# Designing a minibinder for an iron(III) ABC transporter ATP-binding protein

The target is the iron(III) ABC transporter ATP-binding protein from Eubacteriales.

Target sequence: MIRLENLEVSINKSEIIKGVSFHVNKGDFVGLIGPNGSGKSTILKTIYKLIDKKCGAIYINGKEIDSISIKSMARELAVVNQFNQYNFSFKVKDIVLMGRNPYKRTFQLDNKEDYDIVREALEKVNMLEYKDRDFLNLSGGEKQRVLLARALAQKTEILLLDEPTNHLDIKYQIEIMNIVKELNITVLAALHDMNLVSAYCNKVYMIDKGKVVYGGETKEVLTPKNIKDVFGVECEIGENSKGHITINFLF

Starting binder sequence: MKVNIAADKASNQFLLAVEFDDGRRFFYDARVVGNRLELDQSNASVDVDFEKGRVIDFSTDDPEVYRALRERLRGQPVTLTVSESQ

This is the structural model for those sequences.
Amino acid sequence: MIRLENLEVSINKSEIIKGVSFHVNKGDFVGLIGPNGSGKSTILKTIYKLIDKKCGAIYINGKEIDSISIKSMARELAVVNQFNQYNFSFKVKDIVLMGRNPYKRTFQLDNKEDYDIVREALEKVNMLEYKDRDFLNLSGGEKQRVLLARALAQKTEILLLDEPTNHLDIKYQIEIMNIVKELNITVLAALHDMNLVSAYCNKVYMIDKGKVVYGGETKEVLTPKNIKDVFGVECEIGENSKGHITINFLF
Amino acid sequence: MKVNIAADKASNQFLLAVEFDDGRRFFYDARVVGNRLELDQSNASVDVDFEKGRVIDFSTDDPEVYRALRERLRGQPVTLTVSESQ
Repeated sequence: MIRLENLEVSINKSEIIKGVSFHVNKGDFVGLIGPNGSGKSTILKTIYKLIDKKCGAIYINGKEIDSISIKSMARELAVVNQFNQYNFSFKVKDIVLMGRNPYKRTFQLDNKEDYDIVREALEKVNMLEYKDRDFLNLSGGEKQRVLLARALAQKTEILLLDEPTNHLDIKYQIEIMNIVKELNITVLAALHDMNLVSAYCNKVYMIDKGKVVYGGETKEVLTPKNIKDVFGVECEIGENSKGHITINFLF
Repeated sequence: MKVNIAADKASNQFLLAVEFDDGRRFFYDARVVGNRLELDQSNASVDVDFEKGRVIDFSTDDPEVYRALRERLRGQPVTLTVSESQ
């Protein structure tokens, strides 16, 4: 469970998050959506302690993050980021092995259990046959699946997705989201595509100018009114053959 | 021993890669806190002179690791790679 209480975040004296409160229950798949610059990614980065909060509280399984070390945090939740710049030769298995770091001493050799977990993680993302391949030679979608496997190697109950589908072809976006959904764990995801939110998230929060403007069950929040209020666009709500609501933008 | 640091211009996100002479490689996400590069998911930090491209110091709360590695890391040349947005 994740809970935010009156979170405020400033970067270089600019107020980015202006009193955000929400929660993620066990087993929820929660989407954060909003215009670029609204604060979605800043909220996530503050939860996993990349950015310091100005005030307010963040609780992970009932424990406030200021009382949790970065190493202990990595045993509670894992993060999939949009992009990491790996500009030198890495084997795929080496990147996934980083997910085992929270359980080891600094520069401690990987053991059999670590390698077994890495193999299982790569199997879950359909990348096992690539374990010895150079990460730089992978497609963007393949790179993102490897980064998901790294997060899976942490063996956590909570997964944060920080724009995990950005810059991917729609096929790869759906593949990543399907893999995550099948894990049946607690998810908080910053997403751009409202139709992905509709298909995968049971709850959503709309963030605008550093504040939660709307929040609740996905079908109740993704309405033409709310979308116009936050994104400034007209749309119609439909339903596809799988019963997911669809957002059809009007040009 | 080779020490590589990859940095993202748009964030306080770094990757530290250390390769030992026997080919073993270790990778850590990292961030700058104060004057030091703190290794995520670890209780260790590295002080780096980015202008000279060298490791200045290594600290950890693990005395065995500290004794084994501090002097091996100090003075090591650092290769810095910076990601470009454009």

Every structure and binding outcome here is computed, and none is measured.

## The helix, sheet and loop

Q: Binder helix residue L69 rests against target F107. Should I expect L69Q to leave binding intact, or change it?

A: Change it, much for the better in the prediction, and this mutant becomes the parent sequence. Q69 still meets target F107, binder L73 joins it, and binder F27 reaches target F88. Glutamine may let the helix settle better around F107.

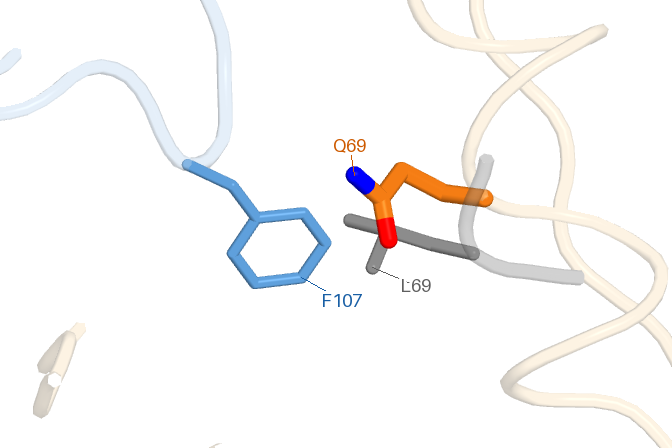
L69Q beside target F107, with the old side chain gray, the new one orange and target residues blue. These views use one predicted model apiece and draw its polar contacts as dashes; the discussion ignores those that don't recur across predictions.

Q: On binder strand 2, the backbone of F14 hydrogen-bonds to target Y86. How, does F14A change binding?

A: It leaves predicted binding as is, so the parent sequence stays. A14 has no lasting contact, and binder D8 loses its hydrogen bond to the target Q85 backbone. Both bonds appear dispensable.

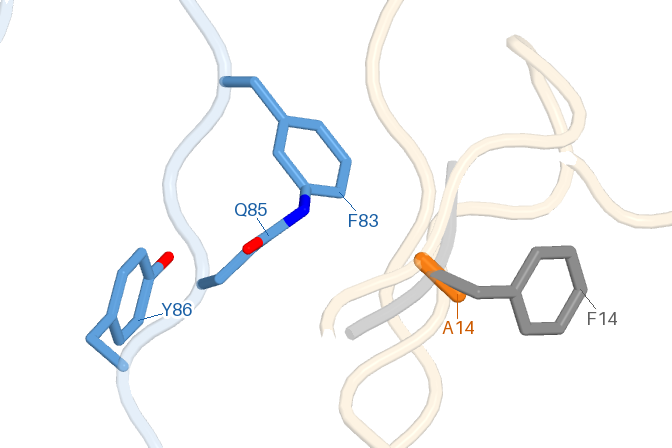
F14A near target F83, Q85 and Y86.

Q: Binder D29, on strand 3, forms a salt bridge with target R150, while loop residue Q41 lies against target A74 and P102. Does D29G/Q41V weaken the interaction?

A: Yes, it weakens the modelled interaction. G29 only grazes target M98, V41 meets target N101 and P102, and binder S42 loses its hydrogen bond to target T106. The missing salt bridge is a plausible cause, though neither change is tested alone.

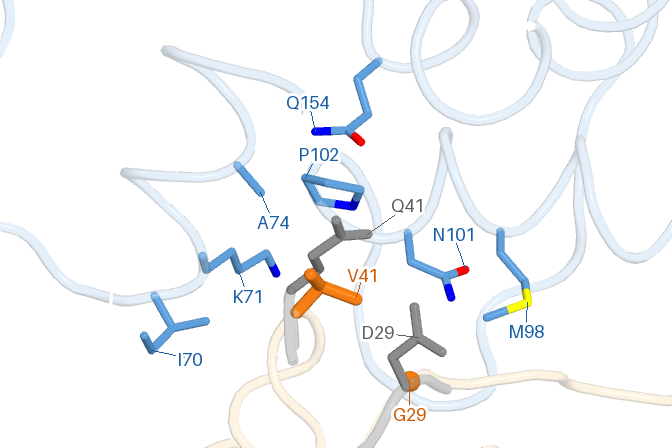
D29G/Q41V among target A74, M98, N101 and P102.

Q: Binder A6, on strand 1, touches target Y86, and R25, on strand 3, skims target F88, S89, F90 and D94. If you tried A6V/R25G, what would you anticipate?

A: A large decline in predicted binding. V6 contacts target F88, binder N4 and A17 lose that ring, and G25 has no stable partner. Valine may crowd its neighbors, or flexible glycine may loosen the sheet.

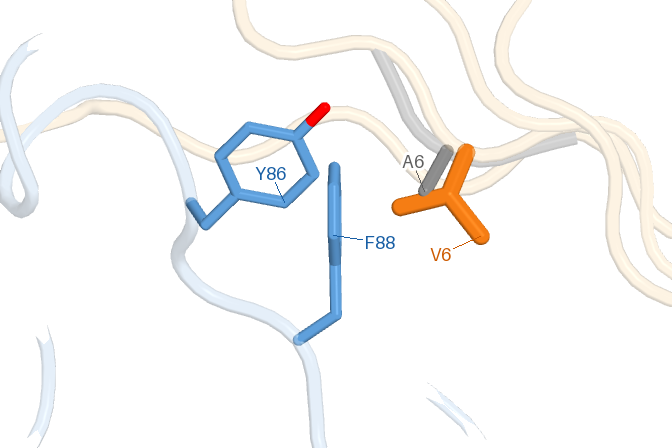
A6V beside target Y86 and F88.

Q: Binder loop residue S42 hydrogen-bonds to target T106. Should I expect S42Y to leave binding intact, or change it?

A: Change it, for the worse in the prediction. Y42 lies against target N101, R105 and T106 and bonds to the N101 backbone, but gives up the T106 hydrogen bond. A bulky ring seems a poor fit for this polar site.

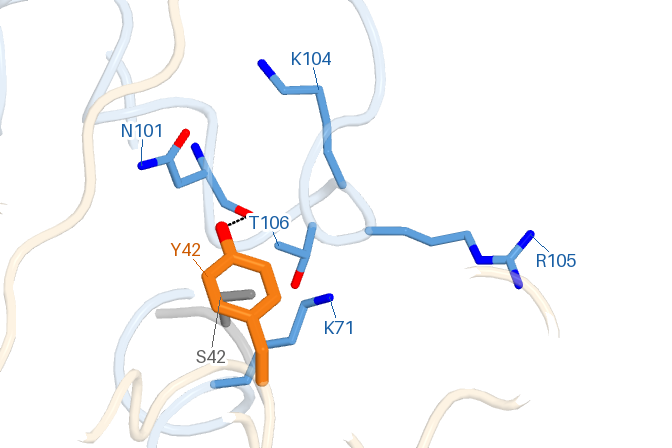
S42Y near target N101, R105 and T106.

## Across the sheet

Q: Binder K2, on strand 1, has no persistent target contact. Briefly, how does K2E change binding?

A: Computed binding stays about the same, and the parent sequence is retained. E2 also finds no partner, which probably explains why reversing the charge matters little.

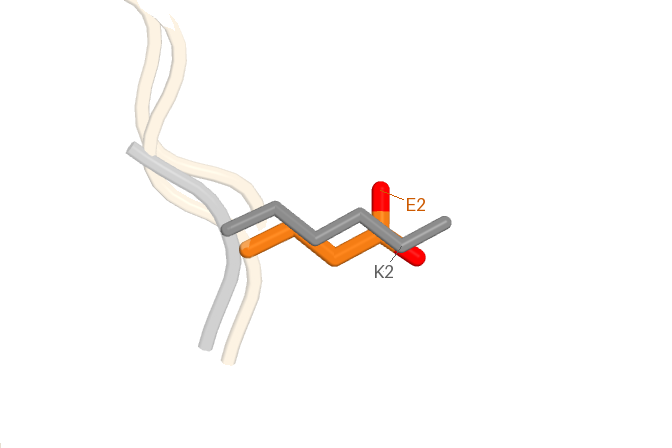
K2E, with no target residue close enough to show.

Q: Binder Y28, on strand 3, sits against target N101 and F107 and hydrogen-bonds to the F107 backbone. Does Y28L weaken the interaction?

A: Yes, the predicted interaction is far weaker. L28 keeps only the packing with target F107. Leucine lacks both the ring and the hydroxyl, suggesting that this site rewards a broad surface paired with a hydrogen bond.

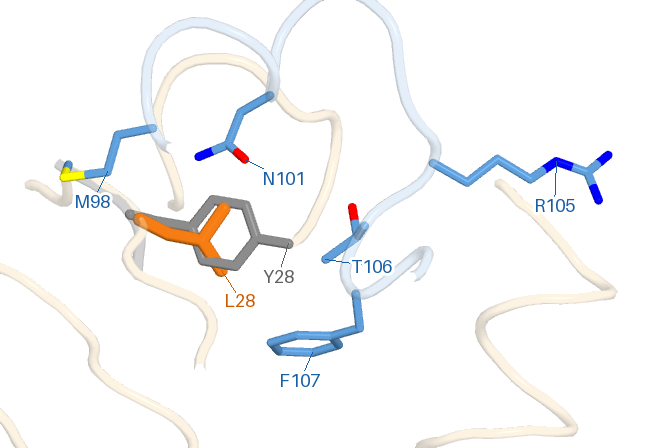
Y28L beside target N101, T106 and F107.

Q: Binder R25 brushes target F88, S89, F90 and D94. What would you anticipate from R25K?

A: Essentially no change in predicted binding, and the mutant is set aside. K25 holds no lasting contact, so arginine's light contacts seem to add little. Their loss alone is therefore unlikely to explain A6V/R25G.

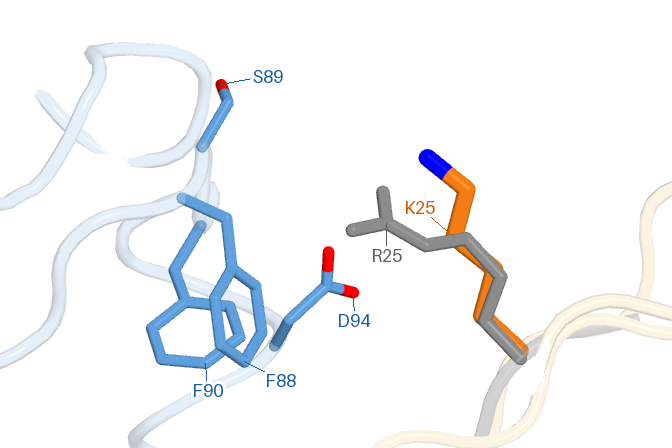
R25K near target F88, S89, F90 and D94.

Q: Binder D8, on strand 1, touches target Y86 and hydrogen-bonds to the target Q85 backbone. Should I expect D8K to leave binding intact, or change it?

A: Leave it intact, as modelled, so the parent sequence stands. K8 leans on target N84 instead. This part of the interface apparently accepts either charge.

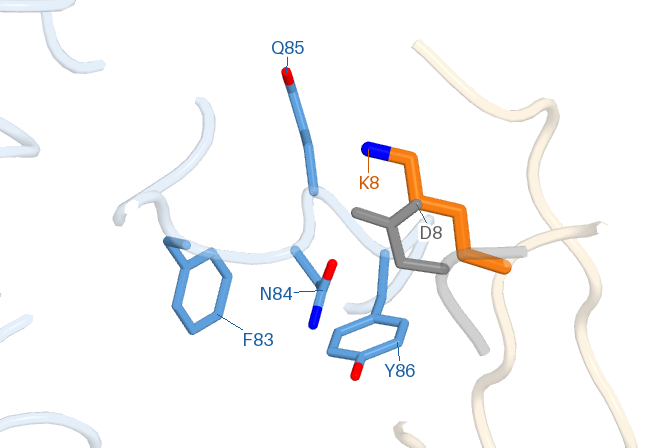
D8K near target N84, Q85 and Y86.

## Around target R105

Q: Binder loop residue D62 forms a salt bridge with target R105. In short, how does D62Y change binding?

A: It erodes predicted binding. Y62 rests on target R105 without pairing its charge, and binder F26 loses target Q108 and L109. New contacts with target T106 from binder F58 and Y66 apparently fail to compensate.

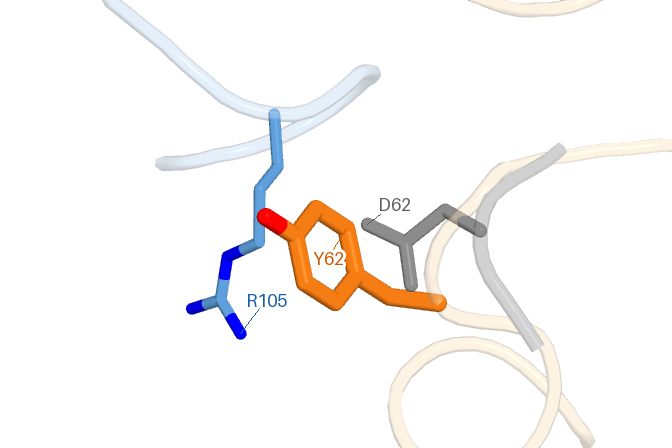
D62Y beside target R105.

Q: Binder helix residue E64 lies along target R105 and also pairs with its charge. Does E64D weaken the interaction?

A: No, the computed interaction is essentially unaffected, and the parent sequence keeps E64. The shorter D64 loses the packing but preserves the salt bridge, suggesting that charge matters more than length.

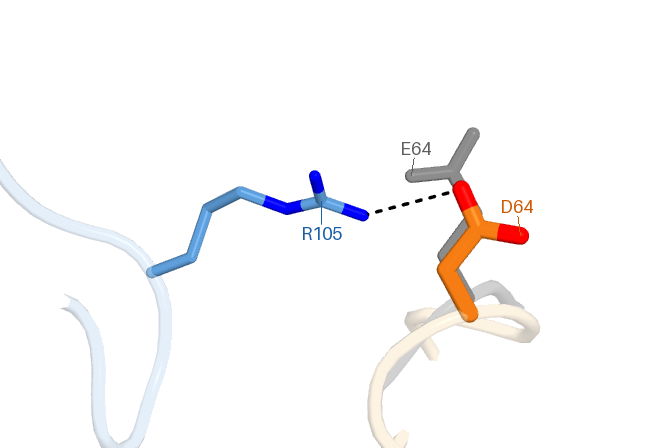
E64D beside target R105.

## The central strands and flanking contacts

Q: Binder F27, on strand 3, contacts target F88, F90, D94 and M98, and its backbone hydrogen-bonds to target N101. If you tried F27L, what would you anticipate?

A: Essentially no change in modelled binding, so F27 stays. L27 loses target F88 but retains the rest, including the backbone bond. A sizeable hydrophobic side chain seems sufficient, aromatic or not.

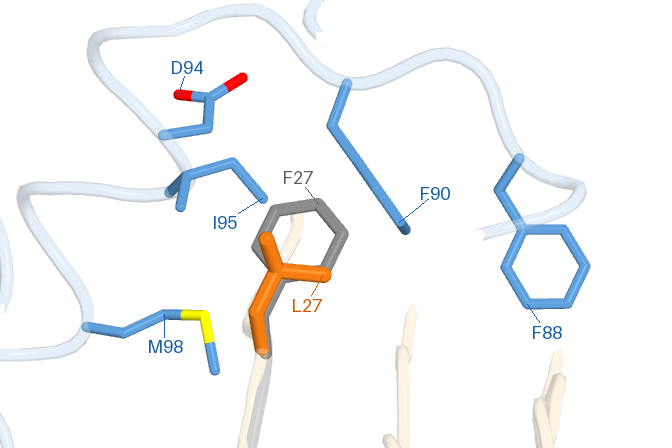
F27L among target F88, F90, D94 and M98.

Q: Binder loop residue D40 only grazes target I70. Should I expect D40L to leave binding intact, or change it?

A: Change it, for the better in the prediction, and D40L joins the parent sequence. L40 lightly touches target K49, L50, I70 and A74. Binder R31 gains contact with target L50 and a salt bridge to target D52, while binder N43 bonds to the target K71 backbone. Leucine probably suits this largely nonpolar patch and helps seat its neighbors.

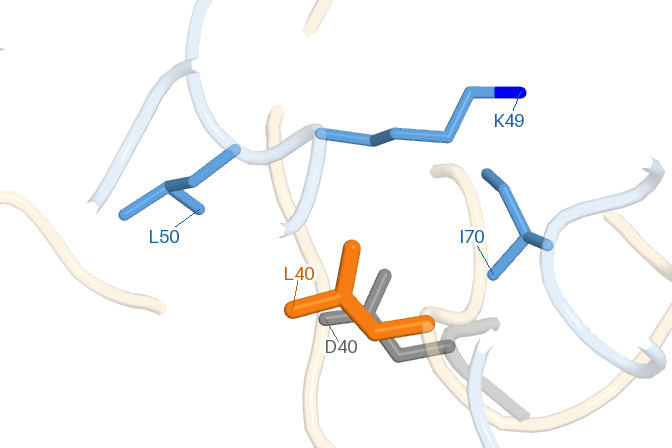
D40L near target K49, L50 and I70.

Q: Binder A17, on strand 2, touches target F88, and binder Q69 meets target F107. How does A17G/Q69L change binding?

A: It sharply erodes predicted binding. G17 loses target F88, and although L69 still touches target F107, binder L73 no longer does. Undoing L69Q probably contributes, while the cost of removing the alanine methyl is not isolated.

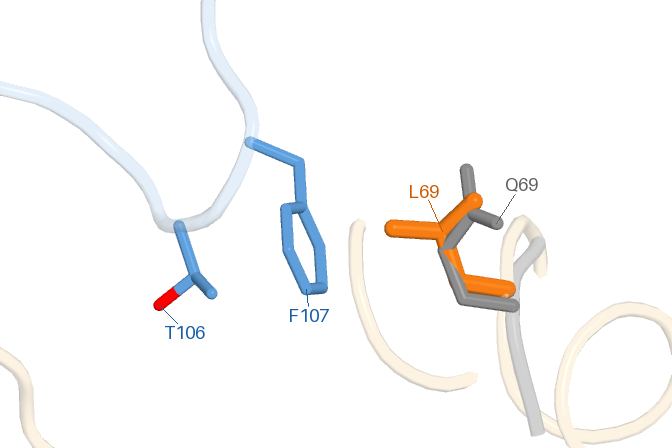
Q69L beside target T106 and F107.

Q: Binder R24, on strand 3, rests on target L109, and binder D62 pairs with target R105. Does R24M/D62Y weaken the interaction?

A: Yes, it greatly weakens the modelled interaction. M24 keeps target L109 and Y62 touches target R105, but that position's salt bridge disappears, and binder F26 again loses target Q108 and L109. D62Y alone costs less, so R24M may add harm, though the parent sequences differ.

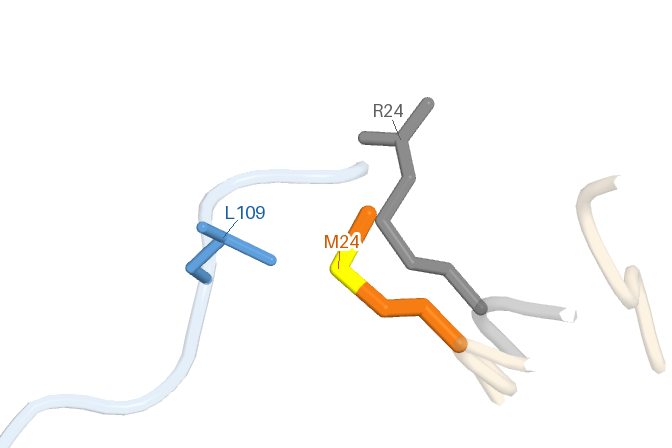
R24M beside target L109.

Q: Binder F14 now just skims target Y86, and binder S42 hydrogen-bonds to target T106. What would you anticipate from F14A/S42Q?

A: An improvement in predicted binding, and both changes are kept. A14 still skims target Y86. Q42 preserves the bond to target T106 and adds bonds to the target backbone at N101, K104 and T106, while binder Q41 bonds to target Q154. Since F14A alone is neutral in an earlier parent sequence, the likely source is glutamine, whose longer reach and amide let it donate and accept hydrogen bonds across this loop.

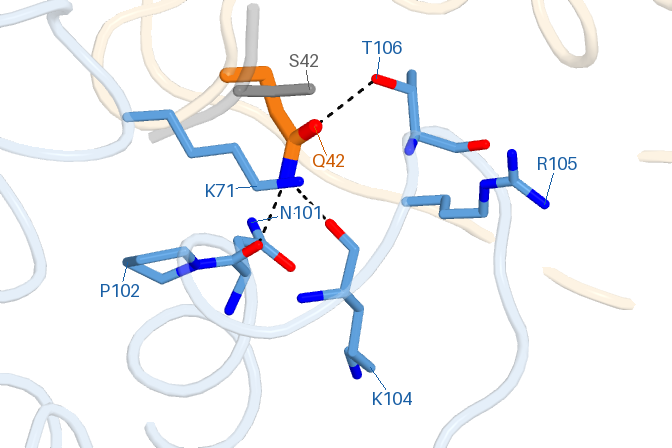
S42Q among target N101, K104, R105 and T106.

## The whole interface

The best design overall carries F14A/D40L/S42Q/L69Q and is predicted to bind far better than the start.

Final binder sequence: MKVNIAADKASNQALLAVEFDDGRRFFYDARVVGNRLELLQQNASVDVDFEKGRVIDFSTDDPEVYRAQRERLRGQPVTLTVSESQ

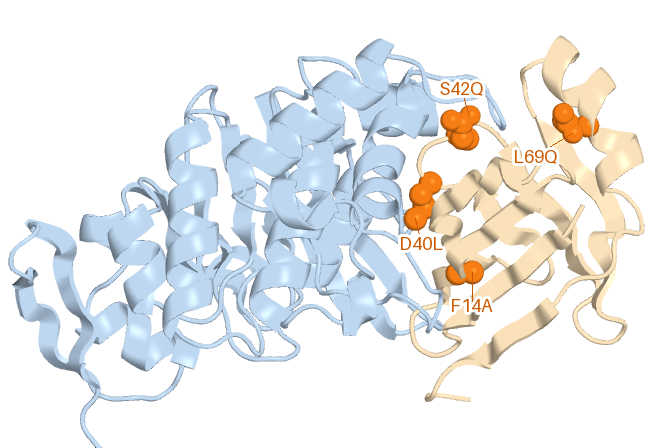
The final complex, with the target pale blue, the binder pale orange and side chains that differ from the start as orange spheres.

The predictions favor a binder that grips the target loop around F107. Binder Y28 supplies a ring and a hydrogen bond, Q69 outperforms leucine, and Q42 appears to suit the exposed target backbone. Acidic residues at binder positions 62 and 64 pair with target R105, and either acid serves at 64.

Elsewhere on the binder, they favor leucine over aspartate at 40 and accept phenylalanine or leucine at 27, facing target F90 and M98. Paired changes suggest, less firmly, keeping binder A6 and A17 against target Y86 and F88, binder D29 opposite target R150, and binder R24 by target L109. Binder positions 2, 8 and 14 tolerate the changes tried.

The predictions disfavor tyrosine at binder positions 42 and 62, leucine at 28 and, more tentatively, glycine in the strands that face the target.